# An antibody Fv against an Rv0428c-like SH3 domain protein

## The starting interface

The starting design was an antibody Fv that sat with VH against two of the target's loops and VL across neighbouring strands and a proline-rich stretch. The target was a histone acetyltransferase Rv0428c-like SH3 domain-containing protein from Frankiales, possibly represented by just one domain. The structures and binding effects described here, however plausible, were computed and not measured.

Target: MGAADQPGVTYSLSLGPSDVGARVVVRRRLPAGGLGDLLGELRRWDAEAVVVRDRHGTDHDVRPADVVAGKRVPPPPARRGQPL

Starting design: VH: EVKLHQSGAELVNPGASVKISCKAPGYDFTLFDMEWVKQRPGHGLEWIGEIDPYDGSTNYNEKFKDKATFTADTSSNTAYMQLSSLTSDDSAVYYCAKEDITYWGQGTTVTVSS VL: DIELTQSPSSMYASLGERVTITCKASQDISGQVNWFQQKPGKSPKTLIYHNDMLQDGVPSRFSGSGSGQDYSLIISSLEFEDMGIYYCLQFYEYPFTFGGGTKLELK

The predicted pose of the binder on its target:
């Protein structure tokens, strides 16, 4: 599987099982074609599924074969007036 | 494909209000904040603030908190920015952008006359 | 507010040249930086997000790197369509702020 849908493009994938619990961005192929990103907490990374939980607590399942790129990212800044 | 589509140019009188729309098909509208950005010649790009379409919560740059008001309509995947009490300093191009400013709308030019 | 200082403010470069544009933050921003290109009369186009993630549809000659306070946008081999103004943005803390821009012109 190519890293991206463009000739000669190589995206970086620096995630694995040891990143479960960290905030990540994961780029994956979409069913309708093209690429899309998920941003949130990595909940699962194994041969059967990659799962990212968004900031509203919704889990997004990604087939491992569809993952194109990803990395850890820092926590988001706190919004004004929001607790913790 | 993410494509942010903004409403058309506005020519308005000082003291009036305008409401700019930003239709956001091509991704799950509620998963990402919508950002708003101002661009004036000679003043560069300024972040106005953002809205979370999931719950309607907002975060404004202090500079714009009395100028801009954000709303979102999840039934139409459309975000809105209202600018009030317009002055010549509000004449600019305004952009919407998907969190964290990874895709941009085409821009809406607001011209405050007289 | 975090200040972003772009260097150079303008430059000339030849087709095929490697071009490097820098963005220095007034504090550590932990890779929370995006890069944009804007052509006259057009909206900005995101090239790189989260420091080094190439945006879908952007040519692979563009890349981003850096850490801490110091970040760079690199064009490995300049093409004619790469002329325009380049901006960085930090989203590490509110308010989000932009660099002042770098105008890239053909030599």
């Amino acid at each position: 599987m190519g890293a991206a849908d463009q000739p000669g493009v190589t995206y970086s994938l620096s995630l694995g099982p040891s990143d479960v619990g960290a905030r990540v961005v994961v780029r994956r192929r979409l069913p309708a074609g093209g690429l899309g990103d998920l941003l949130g907490e990595l909940r699962r990374w194994d041969a059967e599924a990659v799962v990212v939980r968004d900031r509203h607590g919704t889990d997004h399942d990604v087939r491992p074969a569809d993952v194109v790129a990803g990395k850890r990212v820092p926590p988001p800044p706190a919004r004004r007036g929001q607790p913790l | 494909e993410v494509k942010l589509h903004q409403s058309g140019a506005e020519l308005v009188n000082p003291g009036a209000s305008v409401k700019i729309s930003c239709k956001a098909p091509g991704y799950d509208f509620t998963l990402f904040d919508m950002e708003w950005v101002k661009q004036r010649p000679g003043h560069g790009l300024e972040w106005i603030g953002e809205i979370d379409p999931y719950d309607g919560s907002t975060n404004y740059n202090e500079k714009f908190k009395d100028k801009a008001t954000f709303t979102a309509d999840t039934s139409s995947n459309t975000a809105y920015m209202q600018l009030s009490s317009l002055t010549s300093d509000d004449s600019a191009v305004y952009y919407c952008a998907k969190e964290d400013i990874t895709y941009w709308g085409q821009g809406t030019t607001v011209t405050v006359s007289s | 507010d975090i200040e972003l200082t772009q260097s150079p403010s303008s430059m000339y470069a030849s087709l095929g040249e490697r071009v490097t544009i820098t963005c220095k933050a007034s504090q550590d921003i932990s890779g929370q930086v995006n890069w944009f290109q804007q052509k006259p009369g057009k909206s900005p186009k995101t090239l790189i997000y989260h420091n080094d993630m190439l945006q879908d549809g952007v040519p692979s000659r563009f890349s981003g790197s850096g850490s801490g306070q110091d970040y760079s946008l690199i064009i490995s081999s300049l093409e004619f369509e790469d002329m325009g103004i380049y901006y960085c943005l930090q989203f590490y803390e509110y308010p989000f702020t932009f660099g002042g821009g770098t105008k890239l012109e053909l030599k």

Numbering runs sequentially along each chain and follows no antibody scheme. Binder residues carry the label VH or VL.

The VH side was largely electrostatic. VH D33 formed salt bridges with both R55 and R79 of the target, while VH D52 and E99 paired with target R55, VH E50 with target R79, and VH E62 with target R80. VH Y54 lay against target H56.

The VL side was more mixed. VL Y49 hydrogen-bonded to target R27 and D37, VL D52 paired with target K71, and VL M53 rested on target V25 and K71. Along the proline-rich stretch, VL Q32 met target P74 and VL Y94 covered target P77, A78 and R79. Each step was compared with the parent, meaning the best design up to that point.

## The rim of CDR-H1 and the CDR-L2 region

For the first step, T to S at position 30 of VH, the model expected binding to hold. Threonine had only grazed target H56, and serine did the same. The methyl group that distinguishes them apparently contributed little, and the parent was retained.

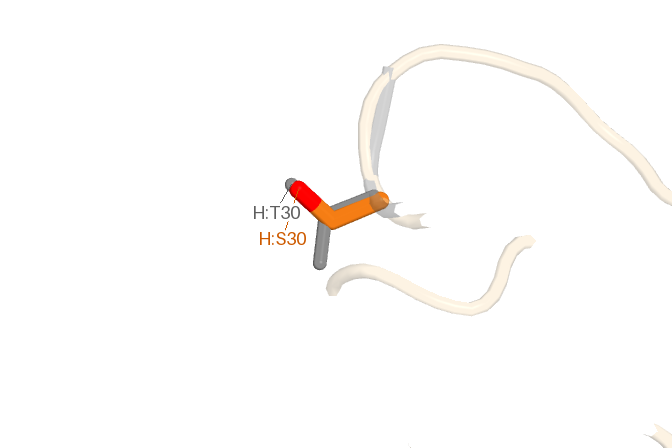
T to S at VH position 30, with the old side chain gray, the new one orange, and no target residue near enough to appear in the blue used for the target. In every panel, a dashed line is a polar contact in that particular model; the text follows the consensus of the predictions, so the two can differ.

With M to E at position 53 of VL, the model's output was severely impaired binding. Methionine had lain against target V25 and K71, whereas the variant could not be placed on the target with confidence. A glutamate near a lysine may look attractive, but much of a lysine side chain is hydrocarbon, and valine offers a charge no partner. The likely cost was that of putting a carboxylate on a nonpolar patch. Methionine stayed.

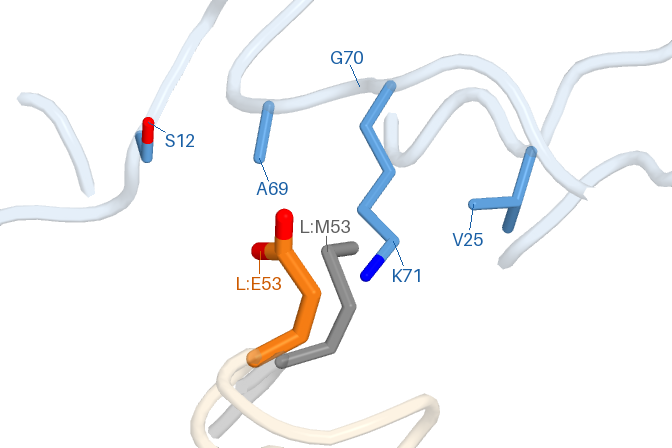
M to E at VL position 53, with the variant laid onto the parent's pose beside target S12, V25, A69, G70 and K71.

Predicted affinity after D to G at position 56 of VL stood level with that of the parent. Aspartate had made marginal contact with target Y11, R27 and L35, and glycine was just as loosely associated with target A3, Y11 and R27. VL Y49 also stopped packing against target D37, at no evident cost. The aspartate side chain seemed dispensable, but removing it brought no advantage and the substitution was dropped.

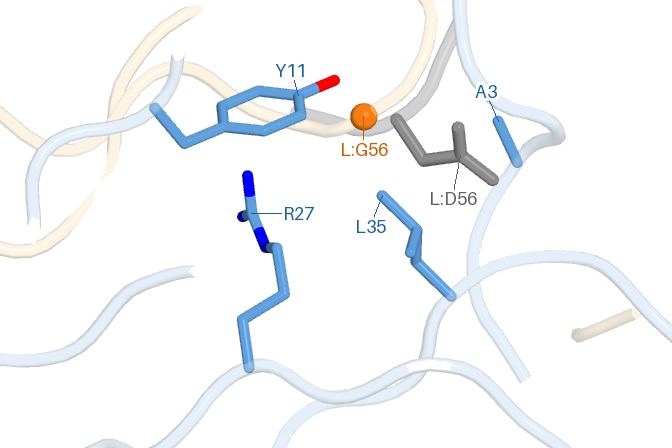
D to G at VL position 56, shown with target A3, Y11, R27 and L35.

## The VH loops and CDR-L3

The next variant combined three VH substitutions, F to T at position 32, S to E at position 57 and D to Y at position 100, and was predicted to be affinity-enhancing. VH F32 had brushed target D37 and R55, and threonine kept only the faint contact with R55. At VH position 57, a hydrogen bond to target R79 became a salt bridge with added packing. VH Y100 settled against target L39, which aspartate had scarcely reached.

Elsewhere, VL Q55 gained a hydrogen bond to target R27 and VL F96 came to rest on target P77, while VH E99 lost its salt bridge to target R55. An acid beside arginine and an aromatic ring beside leucine are both sensible matches, but no single substitution could be credited. All three were carried forward in the new parent.

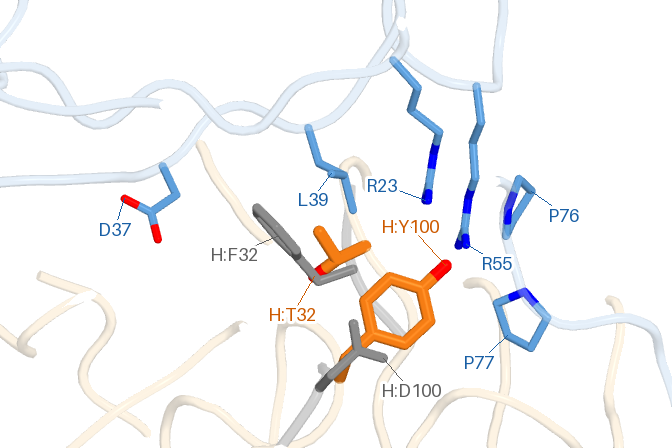
D to Y at VH position 100 and F to T at VH position 32, shown with target R23, D37, L39, R55, P76 and P77.

For L to I at position 31 of VH, the model anticipated no real change in binding. In this parent, leucine skimmed target D54, R55, H56 and H60, whereas isoleucine made a closer contact with H60 alone. Either branched aliphatic side chain seemed adequate, and leucine was kept.

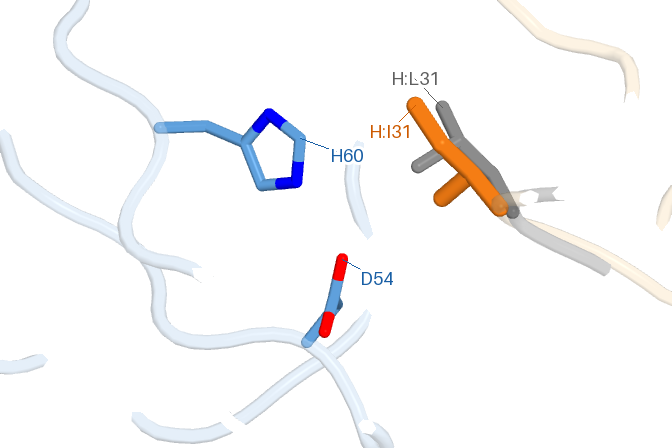
L to I at VH position 31, shown with target D54 and H60.

The computed result of F to H at position 96 of VL was impaired binding. Phenylalanine had packed against target P77, but histidine hardly reached it, and VH N59 lost its packing against target R79. Proline rings associate well with aromatic faces, and the smaller, more polar imidazole was probably a poorer partner. The parent stood.

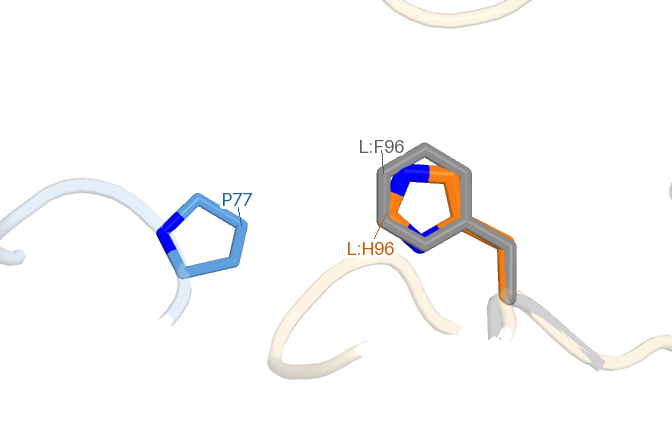
F to H at VL position 96, shown with target P77.

## VL position 56 and the contacts around target R55 and H56

Modelled affinity after D to E at position 56 of VL rose above that of the parent. Aspartate by now packed against target L35, and so did glutamate, so the contacts did not explain the gain. An extra methylene may have let the chain lie along the leucine with its charge better exposed to water. This variant became the parent.

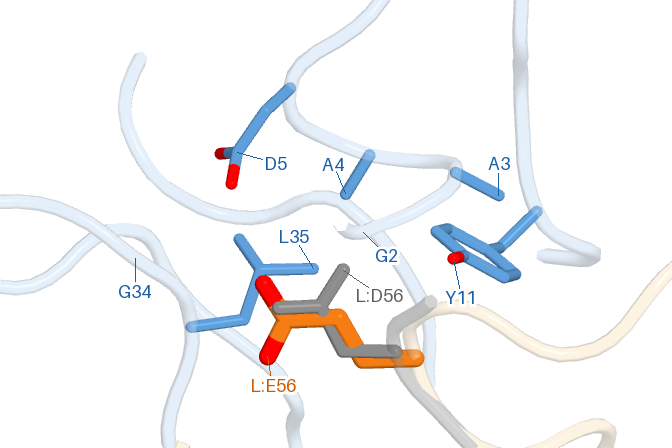
D to E at VL position 56, shown with target G2, A3, A4, D5, Y11, G34 and L35.

The variant with Y to F at position 54 of VH was predicted to preserve affinity. Both rings lay against target H56, which suggested that the tyrosine hydroxyl added little. With nothing gained, tyrosine remained.

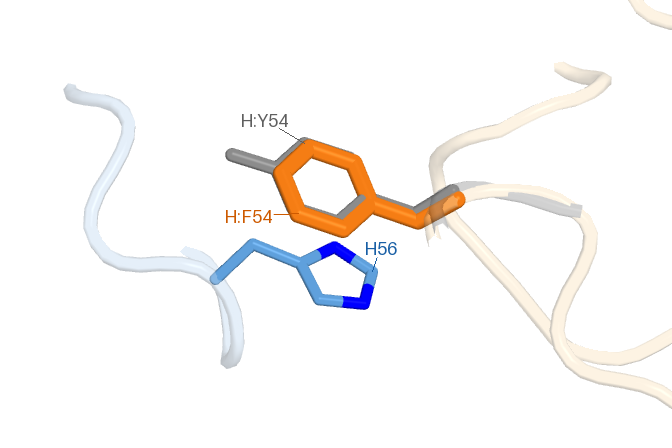
Y to F at VH position 54, shown with target H56.

For D to W at position 33 of VH, together with S to F at position 30 and F to R at position 91 of VL, the model expected binding to fall steeply. VH D33 had bridged target R55 and R79, and tryptophan replaced both ion pairs with packing against R55 alone. Before and after substitution, VL position 30 only grazed target P74, as did VL position 91 with target P77.

VH N59 gained a hydrogen bond to target R79, while VH E1 lost a backbone hydrogen bond with target L35. Removing the acid between two arginines was a plausible cause of the decline, although the VL substitutions could have contributed. None was retained.

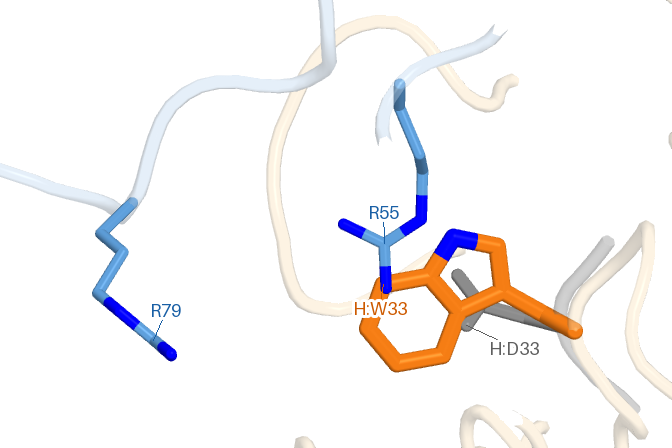
D to W at VH position 33, shown with target R55 and R79.

## Along the proline-rich stretch

With Q to F at position 32 of VL, the modelled outcome was greatly weakened binding. Glutamine had packed against target P74, and the phenylalanine variant yielded no reliable bound arrangement. Despite the general liking of aromatic rings for proline, this site may have lacked room for a rigid ring or needed the amide. The substitution was discarded.

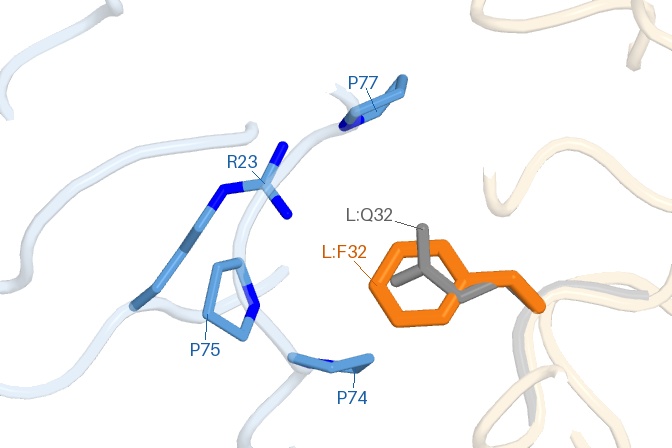
Q to F at VL position 32, with the variant superposed on the parent's pose beside target R23, P74, P75 and P77.

Predicted affinity after Q to Y at the same VL position stood far below that of the parent. Again the glutamine contact with target P74 gave way to a complex too uncertain to interpret. A hydroxyl did not rescue the ring, which pointed to bulk or shape more than to a simple lack of polarity. Glutamine stayed.

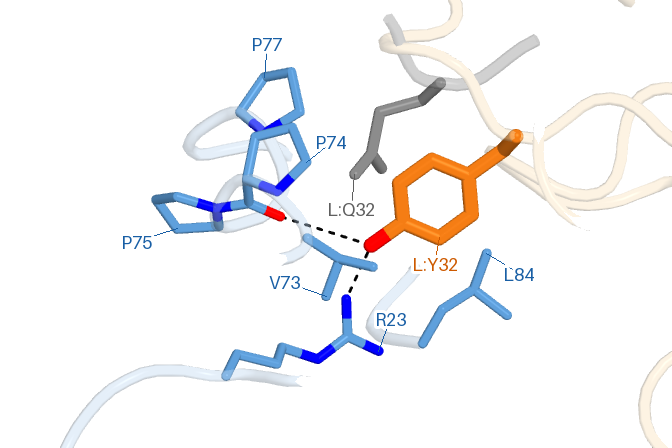
Q to Y at VL position 32, shown with target R23, V73, P74, P75, P77 and L84.

A variant carrying D to N at position 33 of VH, with Y to W at position 49 and Y to D at position 94 of VL, was predicted to be strongly affinity-lowering. VH N33 offered one hydrogen bond to target R55 in place of the salt bridges to R55 and R79. VL W49 kept the packing and hydrogen bond with target D37 and reached V25, but gave up R27. VL D94 lost the tyrosine's packing on target P77 and A78, still lay against R79, and acquired a backbone hydrogen bond with A78 plus a salt bridge and hydrogen bonds with R80.

VL H50 also gained contacts with target K71, and VL Y92 a backbone hydrogen bond with target A78, while the bond between VH E1 and target L35 disappeared. The many new polar contacts evidently did not repay the losses, perhaps because exposed hydrogen bonds compete with water. The cost could not be assigned to one substitution, and the parent was kept.

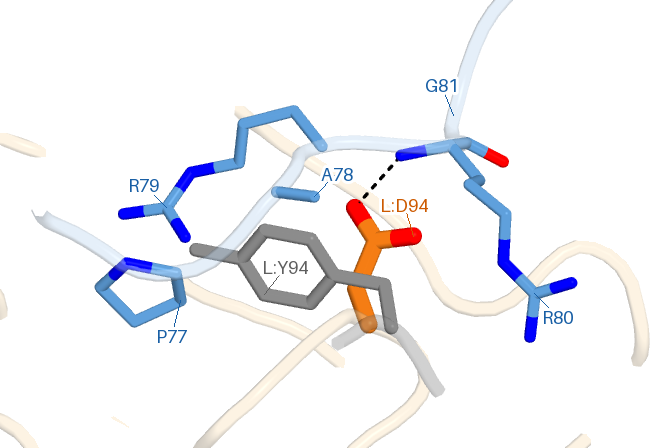
Y to D at VL position 94, shown with target P77, A78, R79, R80 and G81.

## The strand face and the VH loops

For three VL substitutions, Y to F at position 49, D to E at position 52 and E to V at position 56, the model expected binding to fall. Without its hydroxyl, VL F49 lost the hydrogen bonds to target R27 and D37 and only skirted those residues and V25. VL E52 preserved the salt bridge to target K71. VL V56 still packed against target L35 and added R27, and VL Q32 gained a hydrogen bond to the backbone of target P75. The missing hydroxyl was a reasonable suspect, but so was the loss of the previously favored VL E56. The set was not adopted.

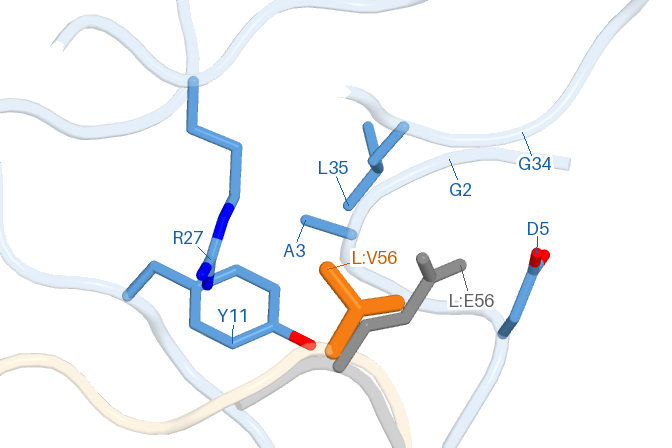
E to V at VL position 56, shown with target G2, A3, D5, Y11, R27, G34 and L35.

The computed effect of Y to P at position 54 of VH was weaker binding. Proline packed against target H56 just as tyrosine had, so the contacts alone gave no explanation. Since phenylalanine had been tolerated, the site may have preferred a broad aromatic face, or proline may have strained the loop. Tyrosine was retained.

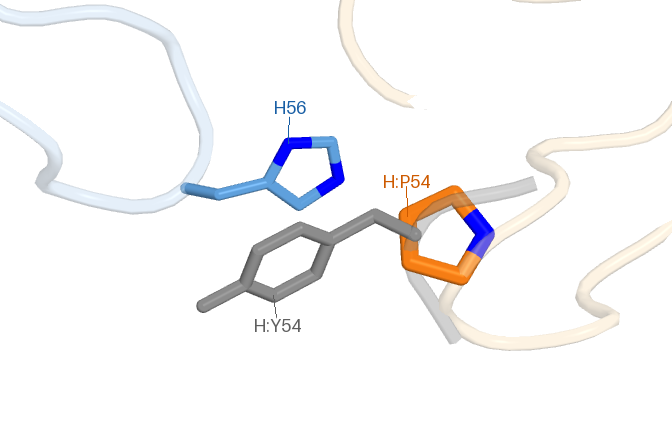
Y to P at VH position 54, shown with target H56.

Predicted affinity after E to Q at position 99 and Y to R at position 100 of VH, with Y to F at position 92 of VL, stood far below that of the parent. VH Q99 relieved a close approach of like charges between the glutamate and target D37. VH R100, however, gave up the tyrosine's packing against target L39 and P77 and placed a positive charge near target R55. VL position 92 stayed in marginal contact with target P77, and VH L31 gained packing against target H60. Lost packing and new repulsion at VH position 100 offered the likeliest explanation, though that substitution was not tested alone. The parent stood.

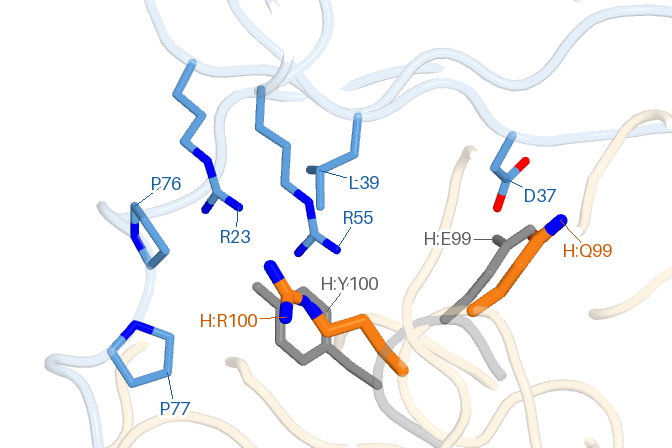
Y to R at VH position 100 and E to Q at VH position 99, shown with target R23, D37, L39, R55, P76 and P77.

## The final complex

The best design carried F to T at position 32, S to E at position 57 and D to Y at position 100 of VH, with D to E at position 56 of VL. It was predicted to bind far better than the starting design, through a confidently modelled interface. The salt bridge first seen from VH E57 was not evident in this final structure, which left its contribution uncertain.

Final design: VH: EVKLHQSGAELVNPGASVKISCKAPGYDFTLTDMEWVKQRPGHGLEWIGEIDPYDGETNYNEKFKDKATFTADTSSNTAYMQLSSLTSDDSAVYYCAKEYITYWGQGTTVTVSS VL: DIELTQSPSSMYASLGERVTITCKASQDISGQVNWFQQKPGKSPKTLIYHNDMLQEGVPSRFSGSGSGQDYSLIISSLEFEDMGIYYCLQFYEYPFTFGGGTKLELK

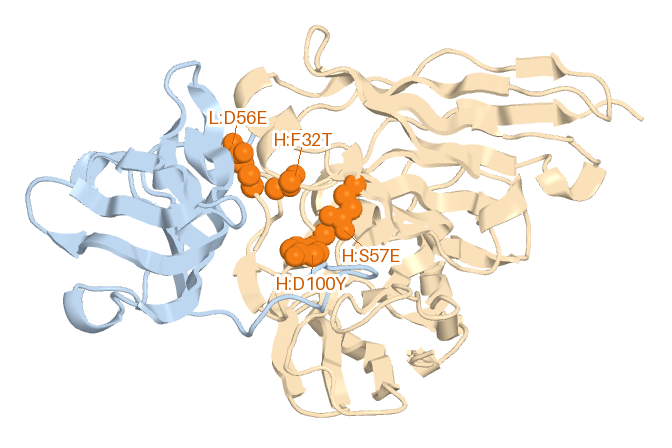
The whole final complex, with the target pale blue, the binder pale orange and the side chains that differ from the start shown as orange spheres.

## What the target asked of a binder

The predictions favored an acidic cluster facing target R55 and R79, formed by VH D33, E50 and D52. Both variants that removed VH D33 fared much worse, although each carried other substitutions. Around that cluster they favored aromatic surfaces: tyrosine or phenylalanine at VH position 54 against target H56, VH Y100 against target L39 and P77, and VL Y94 and F96 on the proline-rich stretch.

On the strand face, the preferred designs kept nonpolar VL M53 over target V25 and K71, an acid at VL position 52 for K71, and VL Y49 with its hydroxyl between target R27 and D37. Glutamate was favored over aspartate at VL position 56, and glutamine over either ring tried at VL position 32. VH positions 30 and 31 tolerated conservative substitutions.

The predictions argued against glutamate at VL position 53, phenylalanine or tyrosine at VL position 32, histidine at VL position 96 and proline at VH position 54. Less directly, they discouraged a positive charge near target R55 and the exchange of established salt bridges and aromatic packing for new polar contacts at the rim.